Side-chain swaps in a minibinder against archaeal ribosomal protein uS8

The target is small ribosomal subunit protein uS8 from Archaea.

Target sequence: MTIITLNDALSTIKNYEVLGKEGCAIRPSSKLLIEVLKIFQKNNYIGDFEVIETVPGGEIKINLAHRINNCGVVKPRFYAKNNALMQWEMRYLPSMNFGLLVISTSKGIMTHKEAKENNLGGTLLAYIY

Starting binder sequence: PSFRQANAAHLMENGPDYEAFAAFVRRFAREHPELIPDHVRRRIRWNAEQFGGDADELLRQVQ

Structure prediction before any mutation:
């Protein structure tokens, strides 16, 4: 999945939140999207989601919790050193302790706080708050 | 304007401060009472709790 496909998915989720929908279906699925959604779920921005493999290209059904104020992809894809994560946090998030950045690191896709705890830098993918 | 969009802008300007949030919510409810359906009320409750405020009291004030 390219960054454009992730952008389409996050835009769709955000639009459904505005409309008050209880669920959202995203096609196609991808490993990247699934990893981002796992982070959103673990941090209580969305409810459970289900990957449906019987649809060509896959489909993800997401239970919406109405907890997303804003989300999007980071463009362009910036590499952030561990010691520069606060600058990116200030740019995309309302405060240091509200919201999260999704970062692709050598040890996998994680939050900016997890990356900081593990002394990792990485490529910024998305924000949510 | 939707509550989500207005709230996102408010948070970027003011951060997750409960008193600022509560004042914003009360103002939004006065100006746009028709834009606070149940899913918006659930969002208000969630944010109020995140900011350490009394969600029940705030929601009573905005009916």
């Amino acid at each position: 999945m390219t960054i454009i496909t992730l952008n389409d998915a996050l835009s769709t989720i955000k639009n459904y939140e505005v409309l008050g929908k209880e669920g959202c279906a995203i096609r196609p699925s991808s490993k990247l999207l699934i990893e981002v959604l796992k982070i959103f779920q673990k941090n209580n921005y969305i409810g459970d989601f289900e990957v449906i493999e019987t649809v060509p290209g896959g489909e993800i059904k997401i239970n919406l919790a109405h907890r997303i104020n804003n989300c999007g992809v980071v463009k362009p894809r910036f590499y952030a050193k561990n010691n520069a994560l606060m600058q990116w946090e200030m740019r995309y998030l309302p405060s240091m302790n509200f919201g999260l950045l999704v970062i692709s690191t050598s040890k996998g896709i994680m939050t900016h706080k997890e990356a900081k705890e593990n002394n990792l830098g990485g490529t910024l993918l998305a924000y949510i708050y | 304007p939707s509550f989500r969009q207005a709230n996102a802008a408010h948070l970027m300007e003011n951060g997750p401060d409960y008193e600022a949030f509560a004042a914003f919510v009360r103002r939004f409810a006065r100006e746009h009472p028709e834009l606070i359906p149940d899913h918006v009320r659930r969002r208000i409750r969630w944010n109020a709790e995140q900011f350490g405020g009394d969600a029940d009291e705030l929601l009573r004030q905005v009916q």

All structures and effects described here come from computational prediction rather than measurement, and real binding may differ.

(1) The starting binder serves as the first parent sequence, and its Ser2 is swapped to Tyr. This serine lies in the N-terminal loop and only grazes target Val18. Predicted binding deteriorates after the swap, so the parent sequence is kept. The tyrosine rests against target Val18 and binder Arg4, Gln5 and Arg42 gain contacts, but binder Ala8 loses its packing on target Tyr129. These changes do not clearly explain the decline.

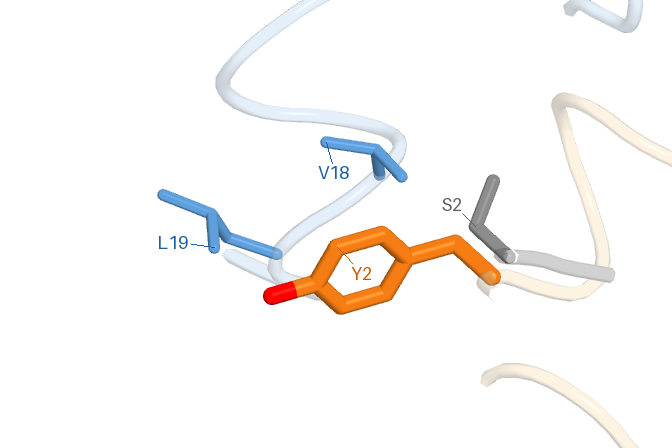
Ser2 to Tyr near target Val18 and Leu19, with the old side chain in gray, the new one in orange and target residues in blue. In every panel, a dashed line is a polar contact in that particular model; the text counts only contacts that most of the models share.

(2) Arg4, in the binder's first helix, is swapped to Met. The arginine lies against target Val18 and Asn69 and hydrogen-bonds to the backbone of the latter. The change increases predicted affinity, and this variant becomes the parent sequence. Methionine gives up the hydrogen bond but packs more broadly, against target Glu17, Val18, Ile68 and Asn69, while binder Trp46 loses touch with target Asn44. A flexible, uncharged chain probably suits this partly hydrophobic patch better than a charged one.

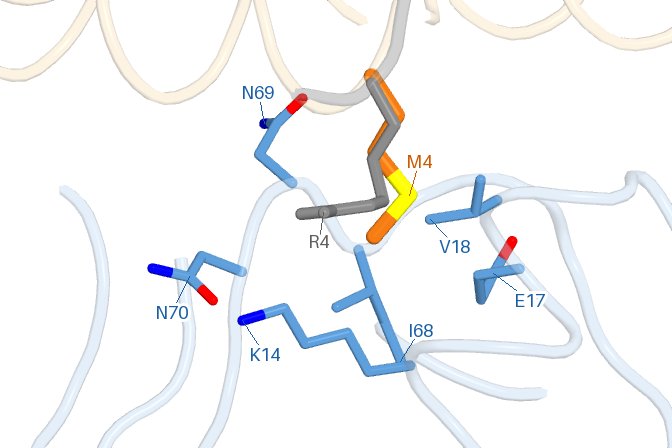
Arg4 to Met among target Lys14, Glu17, Val18, Ile68, Asn69 and Asn70.

(3) Ser2 to Tyr is tested in the binder that now carries Met4, where the serine still only brushes target Val18. The substitution enhances predicted affinity and is carried forward. The ring now covers both Val18 and Leu19 of the target. Binder Asn47 gains a hydrogen bond to target Asn69, and binder Ala8 loses its packing there. Since only position 4 distinguishes this from variant 1, Met4 may be what lets the tyrosine settle over both hydrophobic side chains.

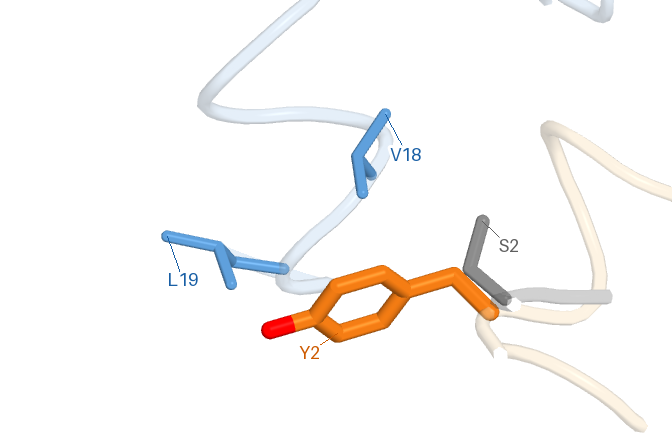
Ser2 to Tyr beside target Val18 and Leu19.

(4) Pro16, in the loop after the binder's first helix, is swapped to Gln. The proline sits against target Ser95 and Phe98. Following the swap, the modelled complex shows severely impaired binding, and the parent sequence stands. No reliable binding arrangement emerges, so new contacts cannot be described. Proline restrains the backbone and offers a compact nonpolar surface to an aromatic ring, and flexible, polar glutamine plausibly replaces neither function.

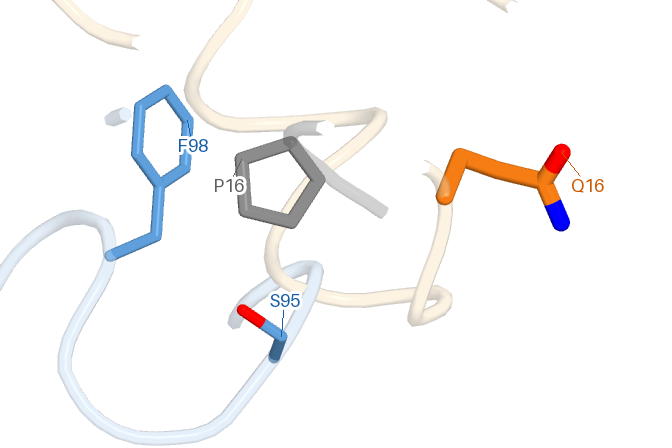
Pro16 to Gln near target Ser95 and Phe98, with the variant overlaid on the parent sequence's pose.

(5) Leu11, in the binder's first helix, is swapped to Phe. The leucine is lodged among target Asn69, Pro94, Phe98 and Tyr129. It would seem that the swap leaves predicted affinity much lower, and it is dropped. Phenylalanine touches the same target residues, but binder Arg43 loses its hydrogen bond to the backbone of target Glu17. The larger, flat ring may fit poorly and disturb the seating of the binder as a whole.

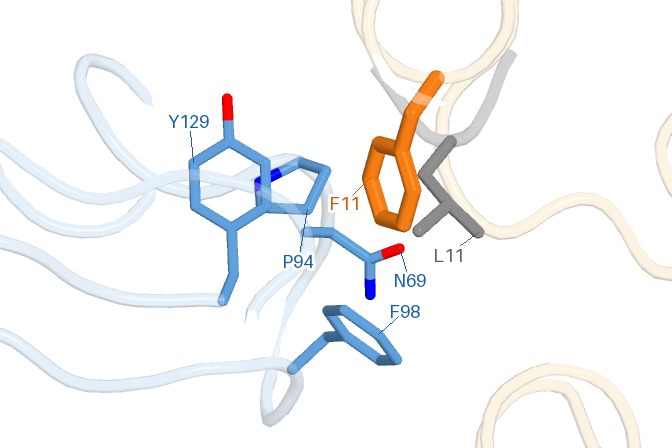
Leu11 to Phe among target Asn69, Pro94, Phe98 and Tyr129.

(6) Gln50, in the binder's third helix, has no persistent contact with the target and is swapped to Arg. This probably leaves the binder holding the target about as tightly in the model, and the parent sequence is unchanged. The arginine hydrogen-bonds to target Tyr45 and lies against both Tyr45 and Phe98. The cost of immobilising and partly desolvating a long, charged side chain may cancel what these contacts offer.

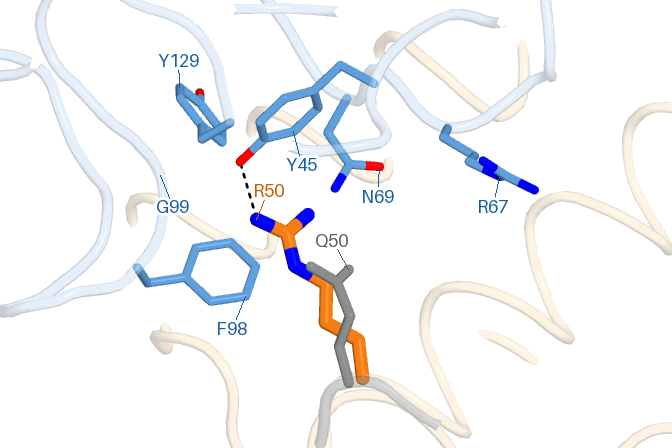
Gln50 to Arg near target Tyr45, Arg67, Asn69, Phe98, Gly99 and Tyr129.

(7) Gln5, in the binder's first helix, leans on target Val18 and is swapped to Leu. Predicted binding improves, and Leu5 joins Tyr2 and Met4 in the parent sequence. Leucine keeps the same partner, although binder Leu11 loses its packing on target Phe98. The likely benefit is a better chemical match, with a hydrocarbon side chain replacing a polar amide beside the valine. Leucine also tends to favor helices.

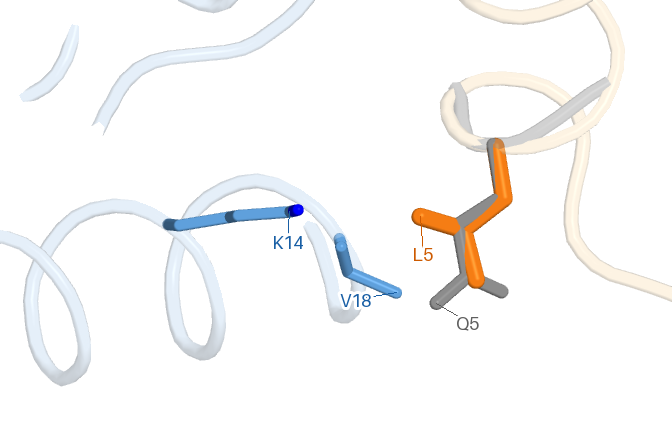
Gln5 to Leu beside target Lys14 and Val18.

(8) Phe28, in the binder's second helix, makes no lasting target contact and is swapped to Tyr. The change sharply decreases predicted affinity and is not retained. Tyr28 also stays clear of the target, yet binder Tyr2 comes off target Val18 and Leu19, and binder Met4 leaves target Ile68. Binder Trp46 gains contacts with target Tyr45 and the Arg67 backbone, and binder Gln50 reaches target Phe98. The added hydroxyl may upset the binder's internal packing and so shift its binding face.

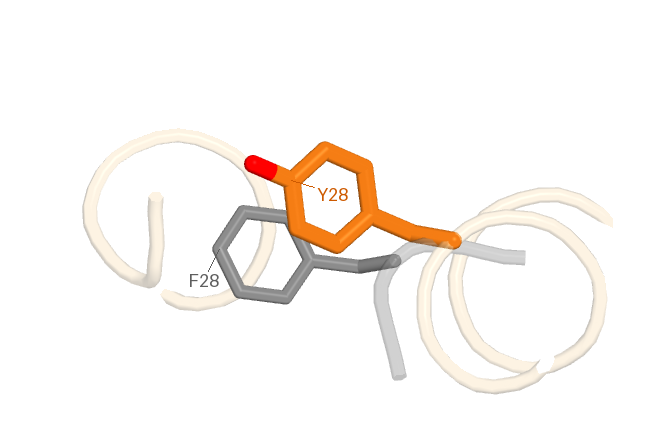
Phe28 to Tyr, with no target residue close enough to be drawn.

(9) Binder Pro16, the loop residue resting on target Ser95 and Phe98, is swapped to Val. The substitution greatly reduces predicted affinity, so proline stays. As with glutamine, the binder cannot be placed on the target with confidence. Valine is nonpolar and close to proline in size, which suggests that hydrophobicity alone is insufficient and that the ring's shape or its hold on the backbone matters.

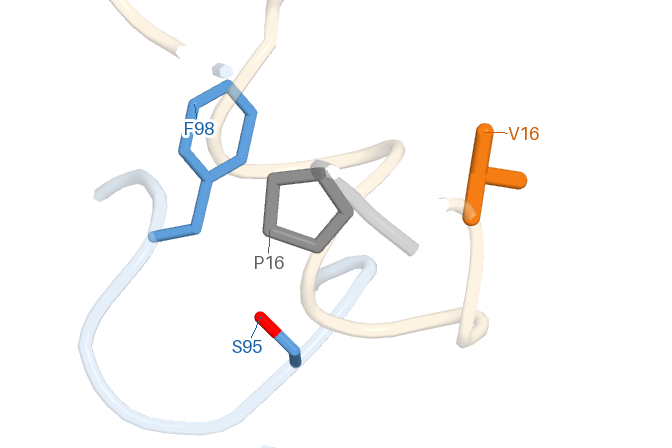
Pro16 to Val near target Ser95 and Phe98, with the variant overlaid on the parent sequence's pose.

(10) Arg42, in the binder's third helix, is swapped to Asp. The arginine forms a salt bridge with target Glu22, and it both hydrogen-bonds to and lies along target His66. Following the swap, the complex shows much weaker predicted binding, and the variant is set aside. Aspartate retains only a glancing contact with His66. It is probably too short to replace the arginine's interactions, and its negative charge is a poor match for Glu22.

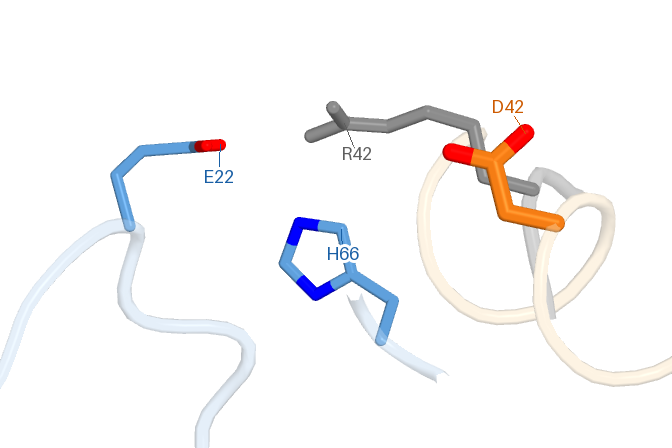
Arg42 to Asp beside target Glu22 and His66.

(11) The same binder Arg42, paired with target Glu22 and His66, is swapped to Ser. Predicted affinity appears to end up far lower, and the parent sequence is kept. The model finds no dependable placement for this variant. Because serine is neutral, charge repulsion cannot account for both results at this position. The loss of arginine's reach and positive charge is the more likely common cause.

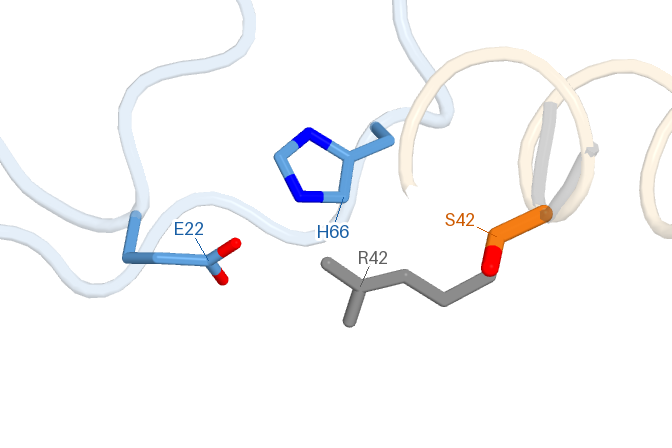
Arg42 to Ser near target Glu22 and His66, with the variant overlaid on the parent sequence's pose.

(12) His39, in the binder's third helix, fits against target Gly20 and His66 and is swapped to Phe. The swap probably leaves the binder attached much less tightly in the model, and histidine is retained. The predicted arrangement is too uncertain to yield contacts. A glycine allows close approach to the target backbone, and that spot may suit a small, polar ring better than a larger, purely hydrophobic one.

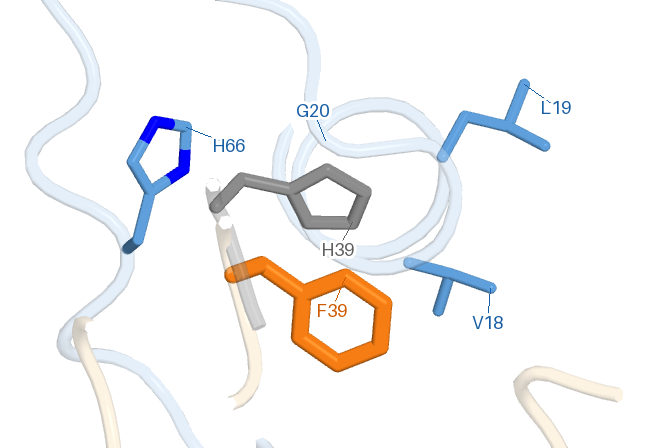
His39 to Phe near target Val18, Leu19, Gly20 and His66, with the variant overlaid on the parent sequence's pose.

(13) Tyr2, which covers target Val18 and Leu19 from the binder's N-terminal loop, is swapped to Arg. Predicted binding deteriorates markedly, and tyrosine remains. The arginine finds no stable partner on the target, and binder Met4 loses its packing on target Glu17 and Ile68. A charged side chain presumably gains little from this hydrophobic surface. Together with variants 1 and 3, the result suggests that positions 2 and 4 support each other.

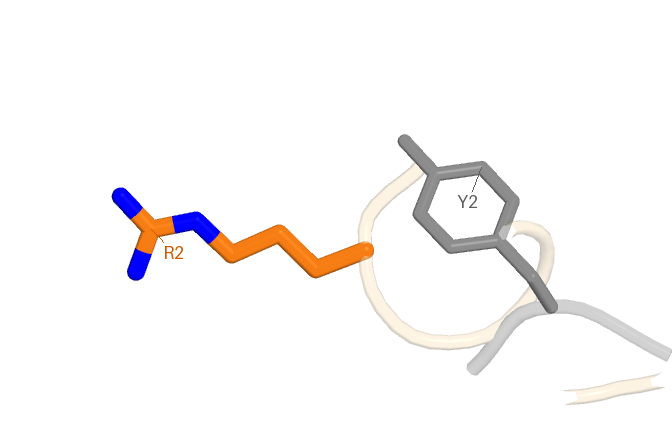
Tyr2 to Arg, with the old binder overlaid on the new pose and no target residue close enough to be drawn.

(14) Arg43, in the binder's third helix, is swapped to Val. The arginine forms a salt bridge with target Glu17, hydrogen-bonds to the backbones of target Glu17 and Ile68, and rests on target His66. The change strongly decreases predicted affinity and is discarded. No well-defined complex is obtained. Valine's short side chain has neither charge nor hydrogen-bond donors, so the likely cause is loss of this whole polar network.

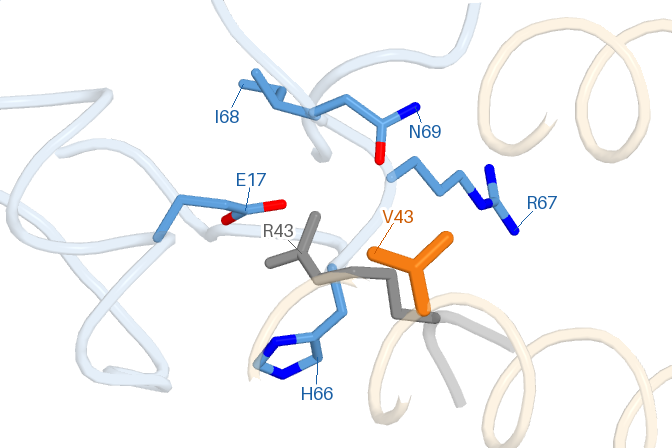
Arg43 to Val among target Glu17, His66, Arg67, Ile68 and Asn69.

(15) Leu11 to Phe is tested in the binder that now includes Leu5, where Leu11 contacts target Asn69, Pro94 and Tyr129. The substitution greatly reduces predicted affinity, and the parent sequence stands. This time the binder has no trustworthy position on the target. The agreement with variant 5 supports the inference that the site is shaped for leucine and does not readily accept an aromatic ring.

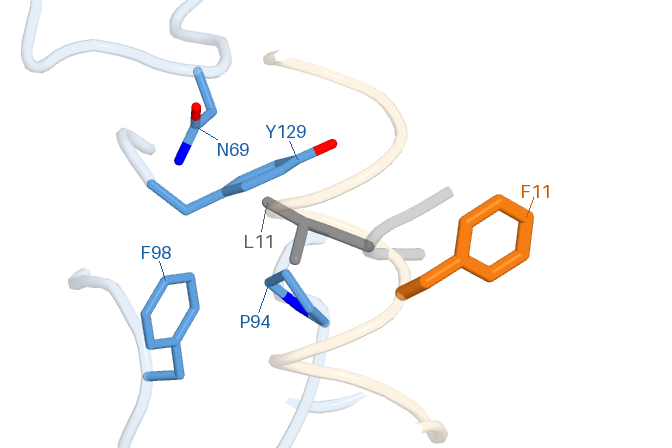
Leu11 to Phe near target Asn69, Pro94, Phe98 and Tyr129, with the variant overlaid on the parent sequence's pose.

(16) Asn7, in the binder's first helix, hydrogen-bonds to target Asn69 and is swapped to Leu. The complex shows essentially unchanged predicted binding, so the swap is not adopted. Leucine packs against Asn69 instead, and binder Leu11 regains target Phe98. Binder Ala8 now meets target Asn70, and its backbone hydrogen-bonds to target Tyr129. The original hydrogen bond seems dispensable, or at least replaceable by these contacts.

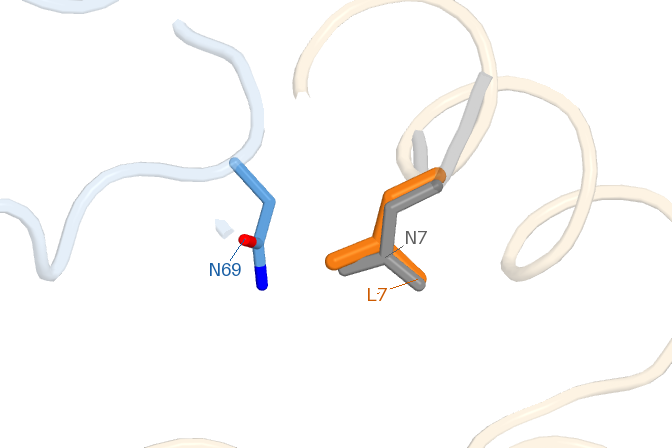
Asn7 to Leu beside target Asn69.

(17) Binder Asn7, still hydrogen-bonded to target Asn69, is swapped to Thr. It would seem that this leaves predicted affinity higher, and the variant becomes the parent sequence. Threonine makes only marginal contact with Asn69, while binder Leu11 again reaches target Phe98. That contact also returns with Leu7, which brings no gain, so it cannot be the full explanation. A shorter side chain may let the helix sit more comfortably, but the contacts do not settle the matter.

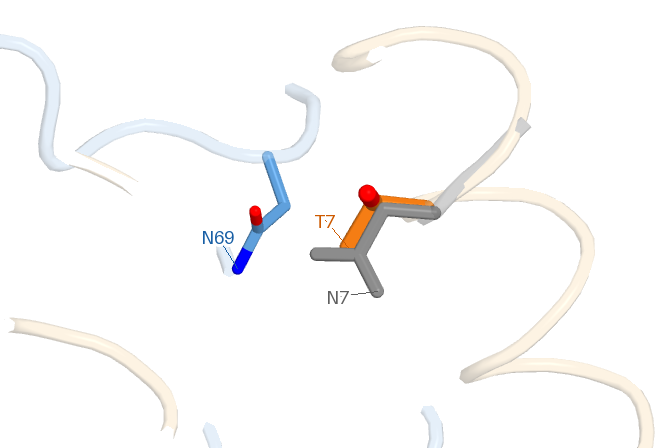
Asn7 to Thr beside target Asn69.

(18) Ala8, in the binder's first helix, lightly touches target Asn69, Asn70 and Tyr129 and is swapped to Leu. The model indicates that the binder probably holds the target far less tightly, and alanine is kept. Leucine only skims Asn69. Binder Met4 loses target Ile68 and binder Met12 loses target Leu93, although binder Trp46 gains a hydrogen bond to the backbone of target Arg67. The extra bulk may push the first helix away from its contacts on either side.

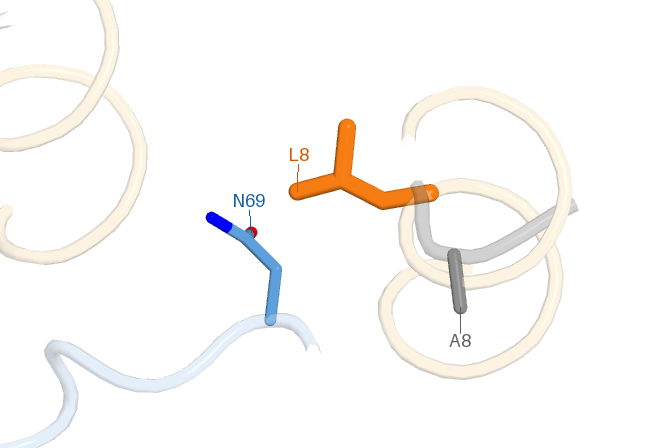
Ala8 to Leu beside target Asn69, with the old binder overlaid on the new pose.

(19) Binder Arg43, which engages target Glu17, His66 and the Ile68 backbone, is swapped to Ile. Predicted binding deteriorates, and the parent sequence is retained. Isoleucine packs against target His66, Arg67 and Asn69, and binder Met12 adds a contact with target Tyr92. This packing may explain why the decline is milder than with valine, though the parent sequences differ at position 7. Neither residue can supply arginine's salt bridge or hydrogen bonds.

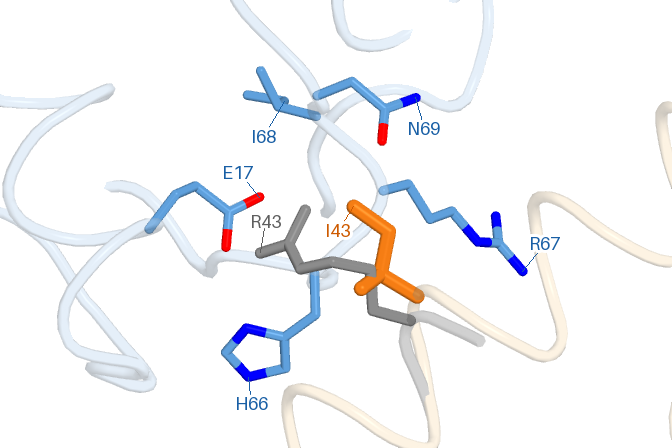
Arg43 to Ile among target Glu17, His66, Arg67, Ile68 and Asn69.

The best design overall is variant 17, which combines Ser2 to Tyr, Arg4 to Met, Gln5 to Leu and Asn7 to Thr. Its interface is modelled with confidence, and its predicted binding is far better than that of the starting binder.

Final binder sequence: PYFMLATAAHLMENGPDYEAFAAFVRRFAREHPELIPDHVRRRIRWNAEQFGGDADELLRQVQ

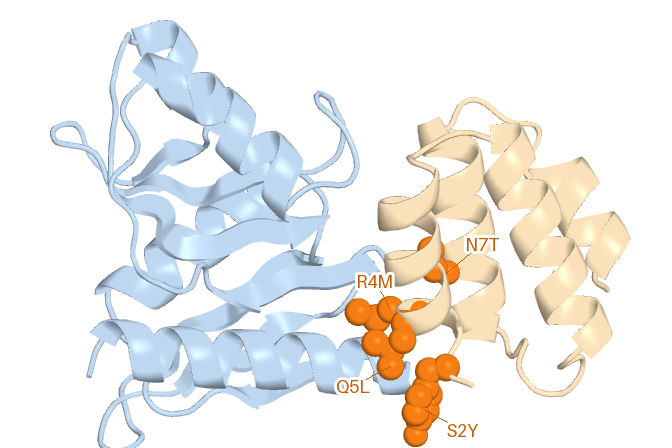
The final complex, with the target in pale blue, the binder in pale orange and the side chains that differ from the start as orange spheres.

For this target, the predictions favor hydrophobic cover around its Val18, Leu19 and Ile68, supplied by binder Tyr2, Met4 and Leu5, with the tyrosine helping only once Met4 is present. Further along the first helix, they favor a modest threonine at position 7, a small alanine at position 8 and leucine at position 11 against target Asn69, Pro94, Phe98 and Tyr129. The following loop does best with Pro16 against target Ser95 and Phe98.

On the third helix, the predictions favor long, positive side chains, with binder Arg42 facing target Glu22 and Arg43 facing target Glu17 and the nearby backbone. Binder His39 is preferred beside target Gly20 and His66. The remaining contacts, untested by swaps, come from binder Met12 (target Leu93, Pro94 and Tyr129), Trp46 (target Asn44 and Arg67), Asn47 (target Asn69) and Phe51 (target Phe98).

The predictions argue against added bulk at binder positions 8, 11 and 39, arginine at positions 2 and 4, and replacing Pro16, Arg42 or Arg43. They also disfavor a hydroxyl on binder Phe28, even though it lies away from the target. Extra contacts, such as those made by binder Arg50, do not in themselves improve predicted binding.